The target is a UPF0033 domain-containing protein from Candidatus Lokiarchaeota.

Target sequence: MSIENLLHYKNMVIRKIDIKGQLCPLTFVYTKLALEELNKDDLLEVELDFLPAIKNIPENCKRQGLAELVEVRELNKNRDIYELVLKKL

Starting nanobody, numbered sequentially along the chain: QVQLVESGGGSVQAGGSLRLSCVASGDTRRLNALGWFRQAPGKEREGVAALNVYKPGRYYADSVKGRFTVSLDNAKNTVYLQMNSLKPEDTALYYCAALLFRYVDDDPDDDLLYWGQGTQVTVSA

Predicted starting complex, target first:
């Protein structure tokens, strides 16, 4: 095994989108559009404040084979802003 | 920016075991891959073991397969190298390395590969 195996991943990216203030279905629409510009195994970070989307976005992504949810982050102490981390399939 | 701090190195007789730890701090949300490299005097640095944070694969050099195990504790941002059945040829300075994801809007020329300062492993015959 060589350093080149580690560097195999060097062109993988994270895209960040901010969809605070958006409601269903735009929350998923913007997420899907952002995922379509990514390659397999890239990450999409989705910042949001519409709490039903925490479940709805990953469910829709799984249903359509777009992405896998790998993490949910709480971004503030008031528990009203979250970040989803999605891995492009 | 990520900082990597290795620990667990030392001296041991052949056949012994050591466990190396590497704690990552700083921009750890961007961690993509973590690995262990080593360099013996007069030799080129070589990869020992690696893992991807978001994929299940583990990678090993042929010379260490079956003897070394790499693992990750995500809650502690700590990667481990369990080294069993150590041989004198495993003597080296062992480095932790991290590769980060690049944010799409960041400069594509940014160096995403970070190294620790290393921990010495010495295996006596």
């Amino acid at each position: 095994m060589s350093i080149e195996n580690l560097l195999h991943y060097k062109n993988m990216v994270i895209r960040k989108i901010d969809i605070k203030g958006q409601l269903c279905p735009l929350t998923f629409v913007y997420t899907k559009l952002a995922l379509e510009e990514l390659n397999k195994d890239d990450l999409l970070e989705v910042e949001l404040d519409f709490l039903p989307a925490i479940k709805n976005i990953p469910e829709n992504c799984k249903r359509q084979g777009l992405a896998e949810l790998v993490e949910v982050r709480e971004l503030n102490k008031n528990r009203d802003i979250y970040e989803l981390v999605l891995k492009k399939l | 920016q990520v900082q990597l701090v290795e620990s667990g190195g030392g001296s041991v007789q052949a056949g012994g075991s050591l466990r190396l730890s590497c704690v990552a701090s700083g921009d750890t949300r961007r961690l993509n891959a973590l690995g262990w490299f080593r360099q013996a005097p007069g030799k080129e640095r070589e990869g020992v073991a690696a893992l991807n944070v978001y994929k299940p694969g583990r990678y090993y050099a042929d010379s260490v397969k079956g003897r070394f195990t790499v693992s990750l504790d995500n809650a502690k941002n700590t990667v481990y190298l369990q080294m069993n059945s150590l041989k004198p040829e495993d003597t080296a300075l062992y480095y932790c390395a991290a590769l980060l994801f690049r944010y799409v809007d960041d400069d594509p020329d940014d160096d995403l590969l970070y190294w620790g300062q290393g921990t010495q492993v010495t295996v006596s015959a």

All structures and outcomes here are computed predictions about the binding interface, not measurements.

## Design 1: Across the loops

In the Arg29Pro, Leu34Met, Tyr54Asn and Leu113Tyr variant, predicted recognition of the target is far poorer than in the starting nanobody. No reliable complex emerges, so we reason from the old contacts. In CDR2, the second binding loop, Tyr54 rests against target Leu43 and Val70, a greasy patch that a small, polar asparagine probably covers poorly. The other swaps may contribute too. The start remains the working design.

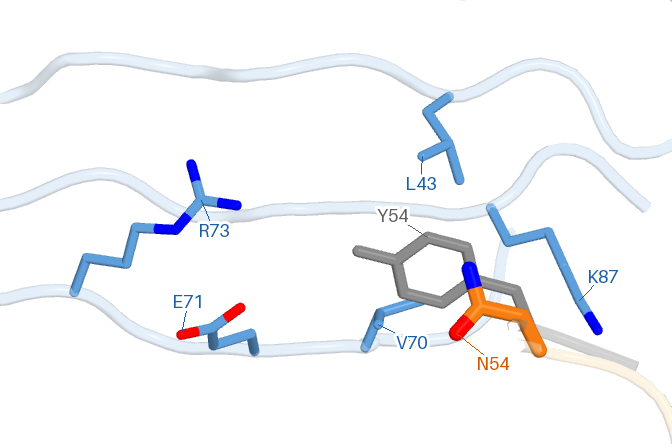
Tyr54Asn near target Leu43, Val70 and Lys87, with the old side chain gray, the new one orange and target residues blue. In every panel, a dashed line is a polar contact in that particular model; some don't hold up in repeat predictions, and the text doesn't count them.

## Design 2: Positions 59 and 104

Bottom line on Tyr59Phe with Val104Pro: much poorer predicted binding. The nanobody has no convincing placement, and neither swap is kept. Val104 in CDR3 makes a backbone hydrogen bond with target Ile14. Proline lacks an amide hydrogen and restricts the chain, so it may disrupt that pairing. Phenylalanine also lacks the hydroxyl through which binder Tyr59 can bond to target Tyr9.

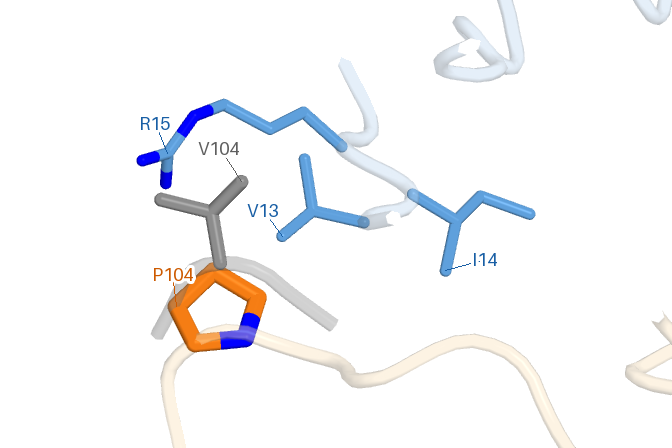
Val104Pro beside target Val13, Ile14 and Arg15.

## Design 3: Positions 32, 59 and 101

The Asn32Thr, Tyr59Arg and Phe101Leu variant is predicted to bind less strongly and is set aside. Position 32 loses its hydrogen bond to the backbone of target Tyr9, while Arg59 bonds to the backbone of target Asn5. Leu101 touches the same residues as phenylalanine, but its neighbors loosen: Arg102 loses its backbone bond to target Met12, and Tyr103 its packing against target Glu45.

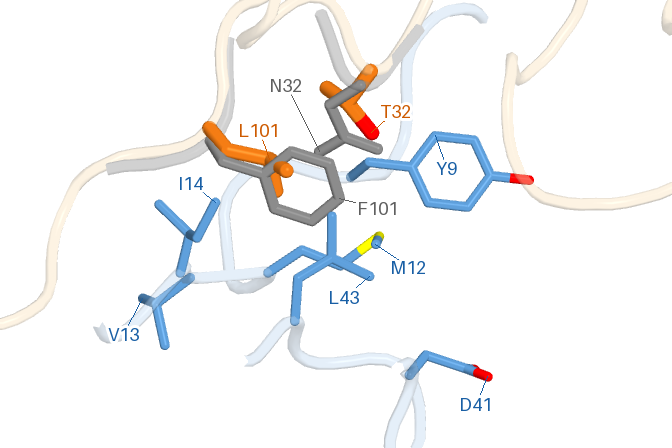
Phe101Leu and Asn32Thr with target Tyr9, Met12, Val13, Ile14 and Leu43.

## Design 4: Positions 29 and 103

For Arg29Glu with Tyr103Leu, computed affinity shows a steep decline from the working design, which stays. Binder Arg29 lies near target Arg73, so reversing its charge looks attractive, yet no dependable complex results. Leucine cannot reproduce the side-chain hydrogen bond from Tyr103 to target Glu45, which may be part of the cost.

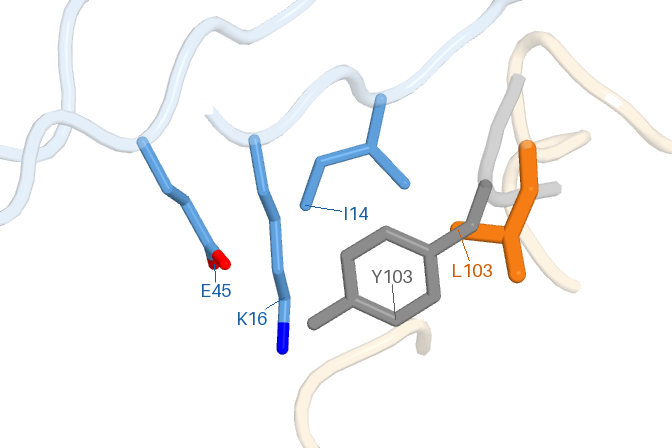
Tyr103Leu near target Ile14, Lys16 and Glu45.

## Design 5: Positions 29, 102 and 103

In silico, Arg29His, Arg102Ile and Tyr103Trp should greatly lower affinity. The binding mode becomes uncertain, and the swaps are dropped. In the working design, Arg102 pairs its backbone with target Met12 and Ile14. A branched isoleucine beside a bulky tryptophan might disturb this stretch, although the contacts do not establish that.

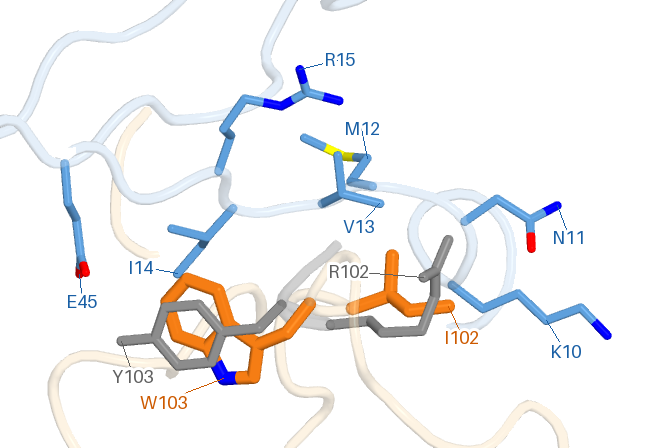
Tyr103Trp and Arg102Ile, overlaid on the working design's pose, near target Met12, Ile14 and Glu45.

## Design 6: Positions 97 and 103

With Ala97Lys and Tyr103Arg, the binder is predicted to bind more strongly than the working design. At the base of CDR3, Ala97 has no steady contact, whereas lysine lies against target Leu7 and hydrogen-bonds to its backbone. Notice how lysine offers both a hydrocarbon stem and a polar tip. Other new contacts appear along the same target helix, at Ile3, Glu4 and Leu7.

Arg103, however, only grazes target Ile14, and binder Val104 loses its packing and backbone bond. The gains on the helix probably outweigh these losses. Both swaps enter the working design.

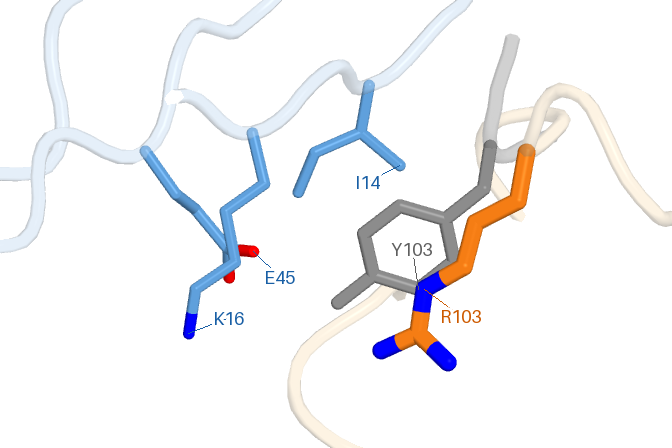
Tyr103Arg near target Ile14, Lys16 and Glu45.

## Design 7: CDR2 and CDR3

In the Lys55Glu, Phe101Tyr, Arg103Tyr and Leu113Ile variant, modelled recognition is about equal to that of the working design. Tyr103 regains its hydrogen bond to target Glu45, and binder Val104 recovers its contacts. Meanwhile, position 55 trades a salt bridge with target Asp41 for a meeting of negative charges. Gains and losses plausibly cancel, and nothing is carried forward.

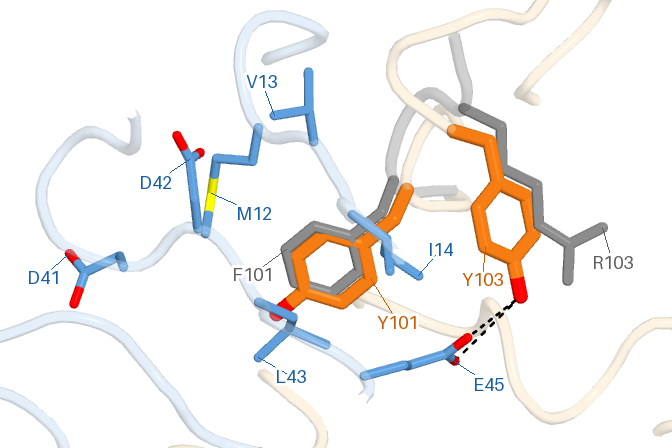
Phe101Tyr and Arg103Tyr with target Met12, Ile14, Leu43 and Glu45.

## Design 8: Positions 54 and 102

The bottom line on Tyr54Leu with Arg102Met is far poorer expected binding. No trustworthy complex forms, and the pair is discarded. In the working design, Tyr54 hydrogen-bonds to target Glu71, and Arg102 to target Asn11. Both replacements keep hydrophobic bulk but give up polar groups, suggesting that bulk alone is insufficient at one or both sites.

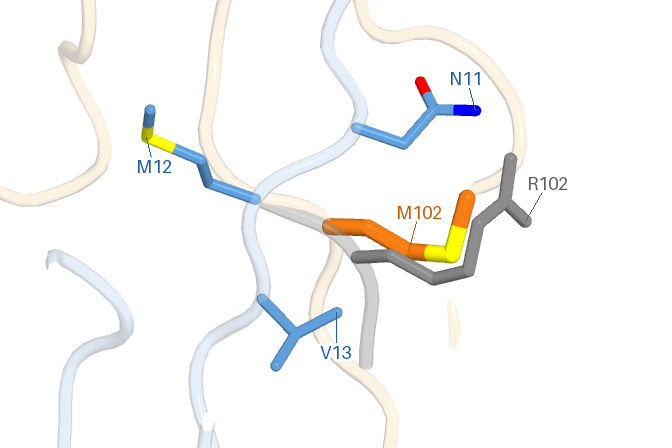
Arg102Met beside target Asn11, Met12 and Val13.

## Design 9: Position 52 and CDR3

The Asn52Arg, Leu100Val, Phe101Tyr and Leu112Gln variant probably binds more strongly, according to the prediction. Gln112 hydrogen-bonds to the backbone of target Lys10, something a leucine side chain cannot do. The longer Arg52 settles against target Leu6, and Val104 again pairs with target Ile14. Tyr101 keeps the contacts of phenylalanine, while Val100 has no steady partner. No swap can take sole credit, and all four join the working design.

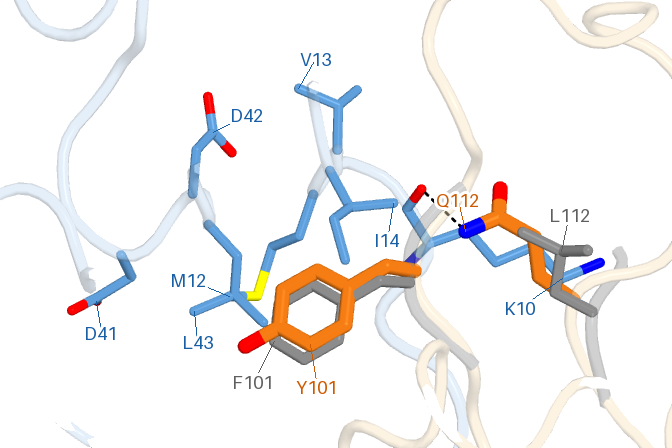
Phe101Tyr and Leu112Gln with target Lys10, Met12, Ile14 and Leu43.

## Design 10: Changing charges

Predicted affinity for Leu34Lys, Lys55Ser and Gln112Asp declines from that of the working design, which is retained. Ser55 hydrogen-bonds to target Lys87 but forfeits the salt bridge with target Asp41. Asp112 loses the backbone bond to target Lys10, probably because aspartate is shorter than glutamine and its charged side chain cannot donate a hydrogen bond.

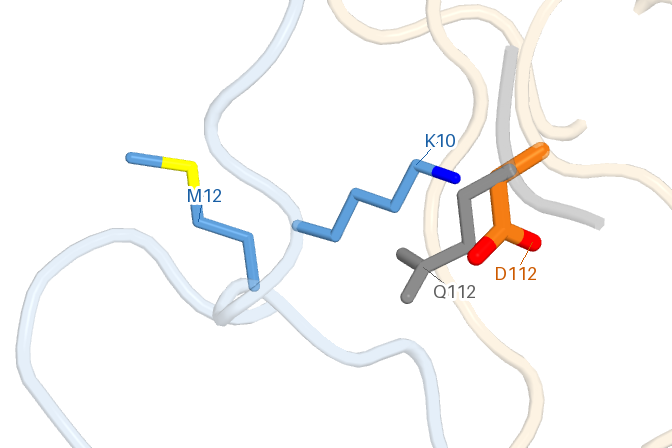
Gln112Asp near target Lys10 and Met12.

## Design 11: The ends of CDR3

In silico, Leu99Val, Gln112Pro and Leu113Ile should lower affinity. Pro112 touches target Lys10 without hydrogen-bonding to it. Target Leu7 loses its packing with binder positions 33 and 99, along with its backbone bond to binder Lys97. A looser hold on the helix may explain the decline, and the swaps are left behind.

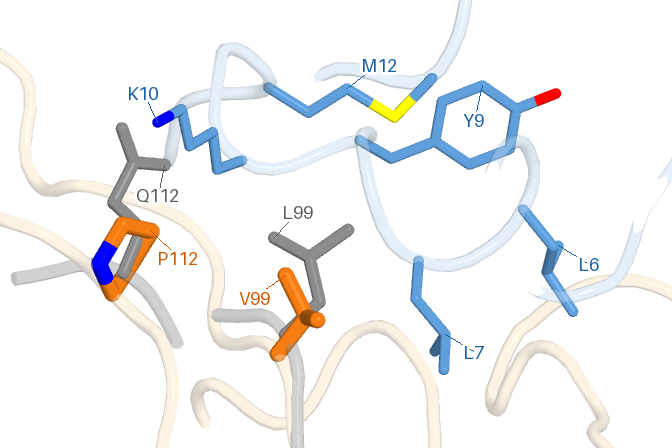
Leu99Val and Gln112Pro with target Leu7, Tyr9 and Lys10.

## Design 12: Positions 54, 59 and 97

Carrying Tyr54His, Tyr59Met and Lys97Leu, the binder is expected to bind far more weakly than the working design. It cannot be placed with confidence, and no swap is kept. Leucine lacks the amine that lets Lys97 bond to the backbone of target Leu7. Histidine may also be too short to cover target Leu43 and Val70 while reaching target Glu71.

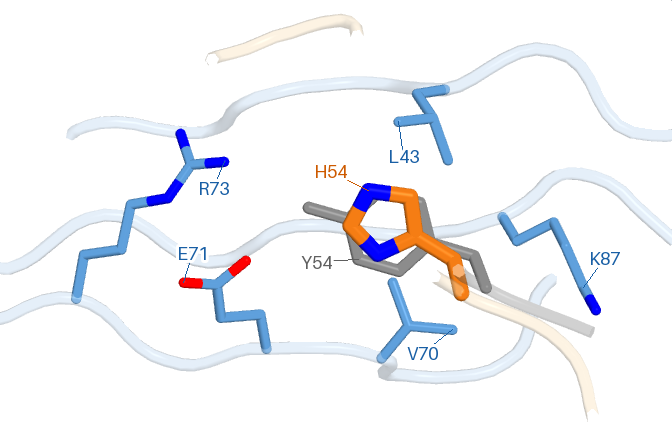
Tyr54His, overlaid on the working design's pose, near target Leu43, Val70 and Glu71.

## Design 13: Positions 35, 50 and 103

In the Gly35Lys, Ala50Ser and Arg103Leu variant, computed recognition is far poorer than in the working design, which stands. No clear binding mode appears. Gly35 lies close to target Leu7 and Ala50 touches target Ile3, so larger, more polar residues may crowd this hydrophobic face. Leucine also removes the salt bridge that Arg103 now makes with target Glu45.

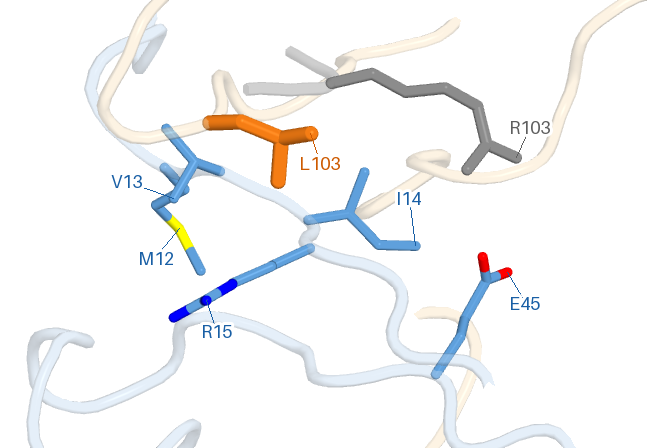
Arg103Leu, overlaid on the working design's pose, near target Ile14 and Glu45.

## Design 14: Positions 99, 103 and 113

Bottom line on Leu99Lys, Arg103Tyr and Leu113Ile: improved predicted binding. Lys99 keeps contact with target Leu7 and adds a hydrogen bond to the backbone of target Leu6, echoing binder Lys97. Tyr103 replaces the salt bridge to target Glu45 with a hydrogen bond and lies against target Ile14, serving a polar and a greasy partner at once. Position 113 moves from target His8 to Tyr9, and the bond from binder Gln112 shifts to the backbone of target Met12. The swaps share the credit and enter the working design.

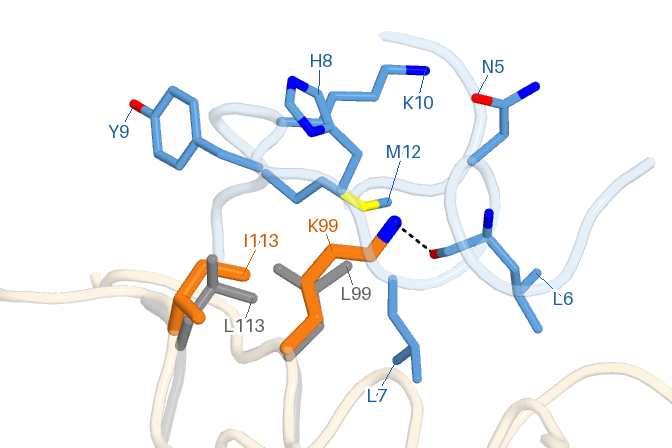
Leu99Lys and Leu113Ile with target Leu6, Leu7, His8 and Tyr9.

## Design 15: Positions 29, 33, 51 and 102

The Arg29Met, Ala33Val, Leu51Ala and Arg102Ile variant is predicted to bind much less strongly and is dropped. Methionine removes the like-charge pairing with target Arg73, but no credible complex remains to show a benefit. Arg102Ile also appears in design 5, which makes it a suspect, though position 29 changes both times.

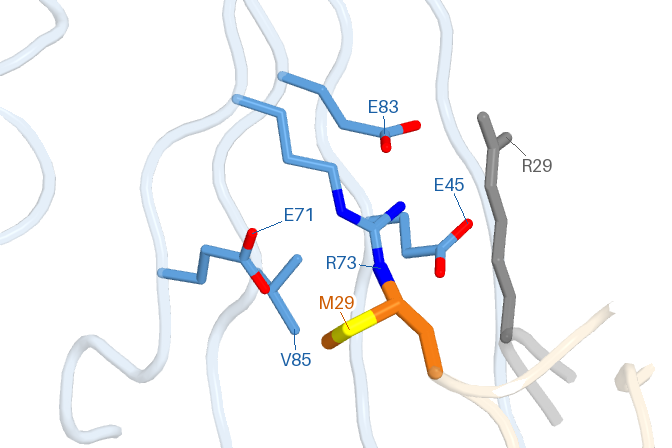
Arg29Met near target Glu71, Arg73 and Glu83.

## Design 16: Positions 33, 103 and 113

For Ala33Val, Tyr103Gln and Ile113Thr, modelled affinity falls far below that of the working design, so none is adopted. Gln103 still touches target Ile14 but misses target Glu45, and Thr113 leaves target Tyr9. Val33 adds contact with target Leu6, yet binder Ala50 and Lys97 lose their hold on that helix, perhaps because valine displaces it. New salt bridges elsewhere do not compensate.

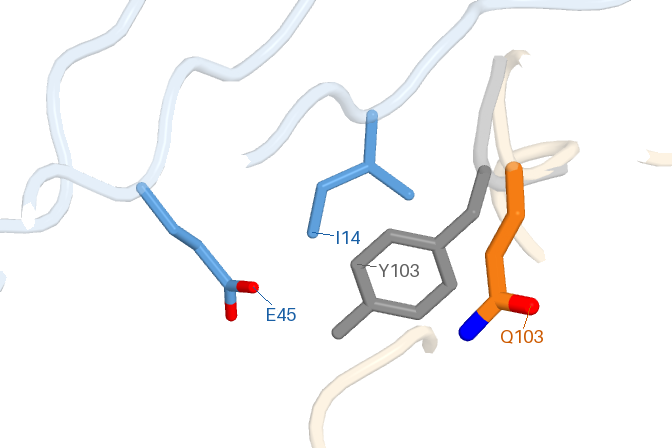
Tyr103Gln beside target Ile14 and Glu45.

## Design 17: Positions 51, 55 and 102

In silico, Leu51Glu, Lys55Arg and Arg102Lys should sharply lower affinity. Lys102 preserves the backbone pairing, but Arg55 loses the salt bridge to target Asp41, so keeping a charge does not guarantee keeping a contact. Binder Ala33, Ala50 and Lys99 also lose helix contacts, possibly because a charge at position 51 unsettles the nanobody's surface. The working design is unchanged.

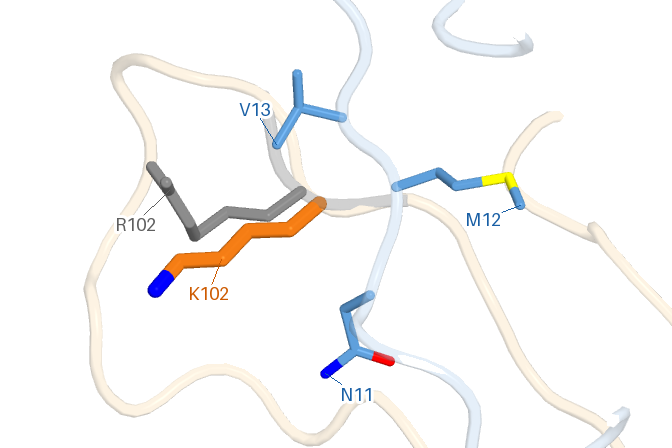
Arg102Lys beside target Asn11, Met12 and Val13.

## Design 18: Positions 34, 54 and 103

With Leu34Ile, Tyr54Arg and Tyr103Lys, the binder is computed to bind far more weakly than the working design. Arg54 gains salt bridges to target Glu45 and Glu71 but loses target Val70 and the backbone bond to target Lys87. Lys103 only skims the target, and binder Lys55 loses its salt bridge. The new charge pairs seem a poor substitute for the tyrosines' fit, and the swaps are rejected.

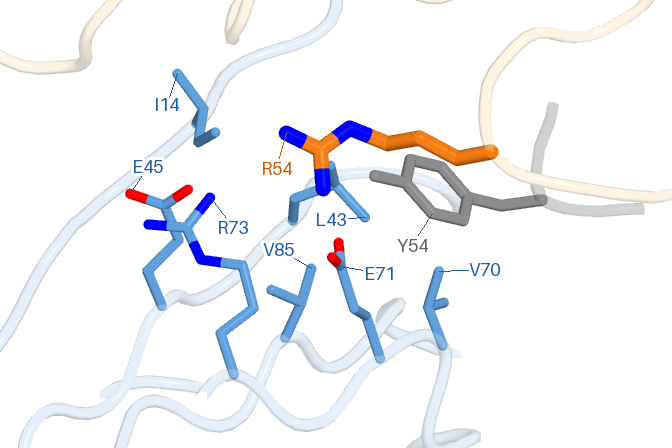
Tyr54Arg with target Leu43, Glu45, Val70 and Glu71.

## What this target wants

Design 14 is the best overall, with far better predicted binding than the start. It carries Asn52Arg, Ala97Lys, Leu99Lys, Leu100Val, Phe101Tyr, Leu112Gln and Leu113Ile, and its complex is predicted with confidence.

Final sequence: QVQLVESGGGSVQAGGSLRLSCVASGDTRRLNALGWFRQAPGKEREGVAALRVYKPGRYYADSVKGRFTVSLDNAKNTVYLQMNSLKPEDTALYYCKAKVYRYVDDDPDDDQIYWGQGTQVTVSA

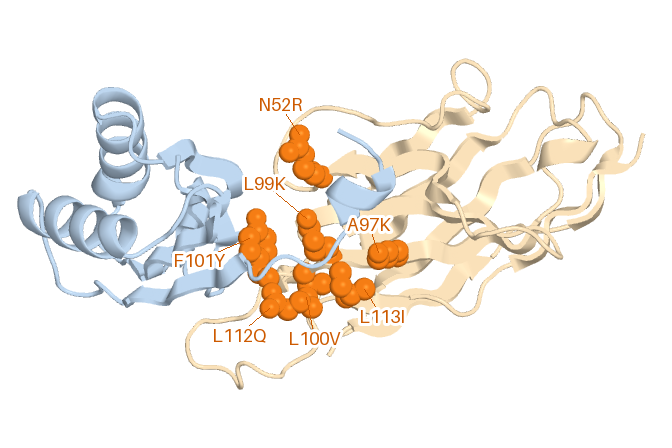
The final complex, with the target pale blue, the binder pale orange and side chains that differ from the start as orange spheres.

At the target helix spanning Ile3 to Leu7, the predictions favor lysines at binder positions 97 and 99, which combine packing with bonds to the target backbone. Binder Phe37, Arg52, Tyr59 and small alanines at 33 and 50 complete that surface.

Along the target strand from Met12 to Arg15, they favor backbone pairing through binder Arg102 and Val104, an aromatic ring at 101, tyrosine at 103 and a hydrogen-bond donor such as glutamine at 112. In CDR2, they favor Tyr54 against target Leu43, Val70 and Glu71, and Lys55 opposite target Asp41.

The predictions disfavor designs that put proline at binder position 104 or 112, enlarge the small residues facing the helix, or replace Arg29, Tyr54 or Arg102. Because swaps always come in groups, each of these preferences remains an inference. The broad pattern favors holding helix and strand together over adding salt bridges at the expense of either.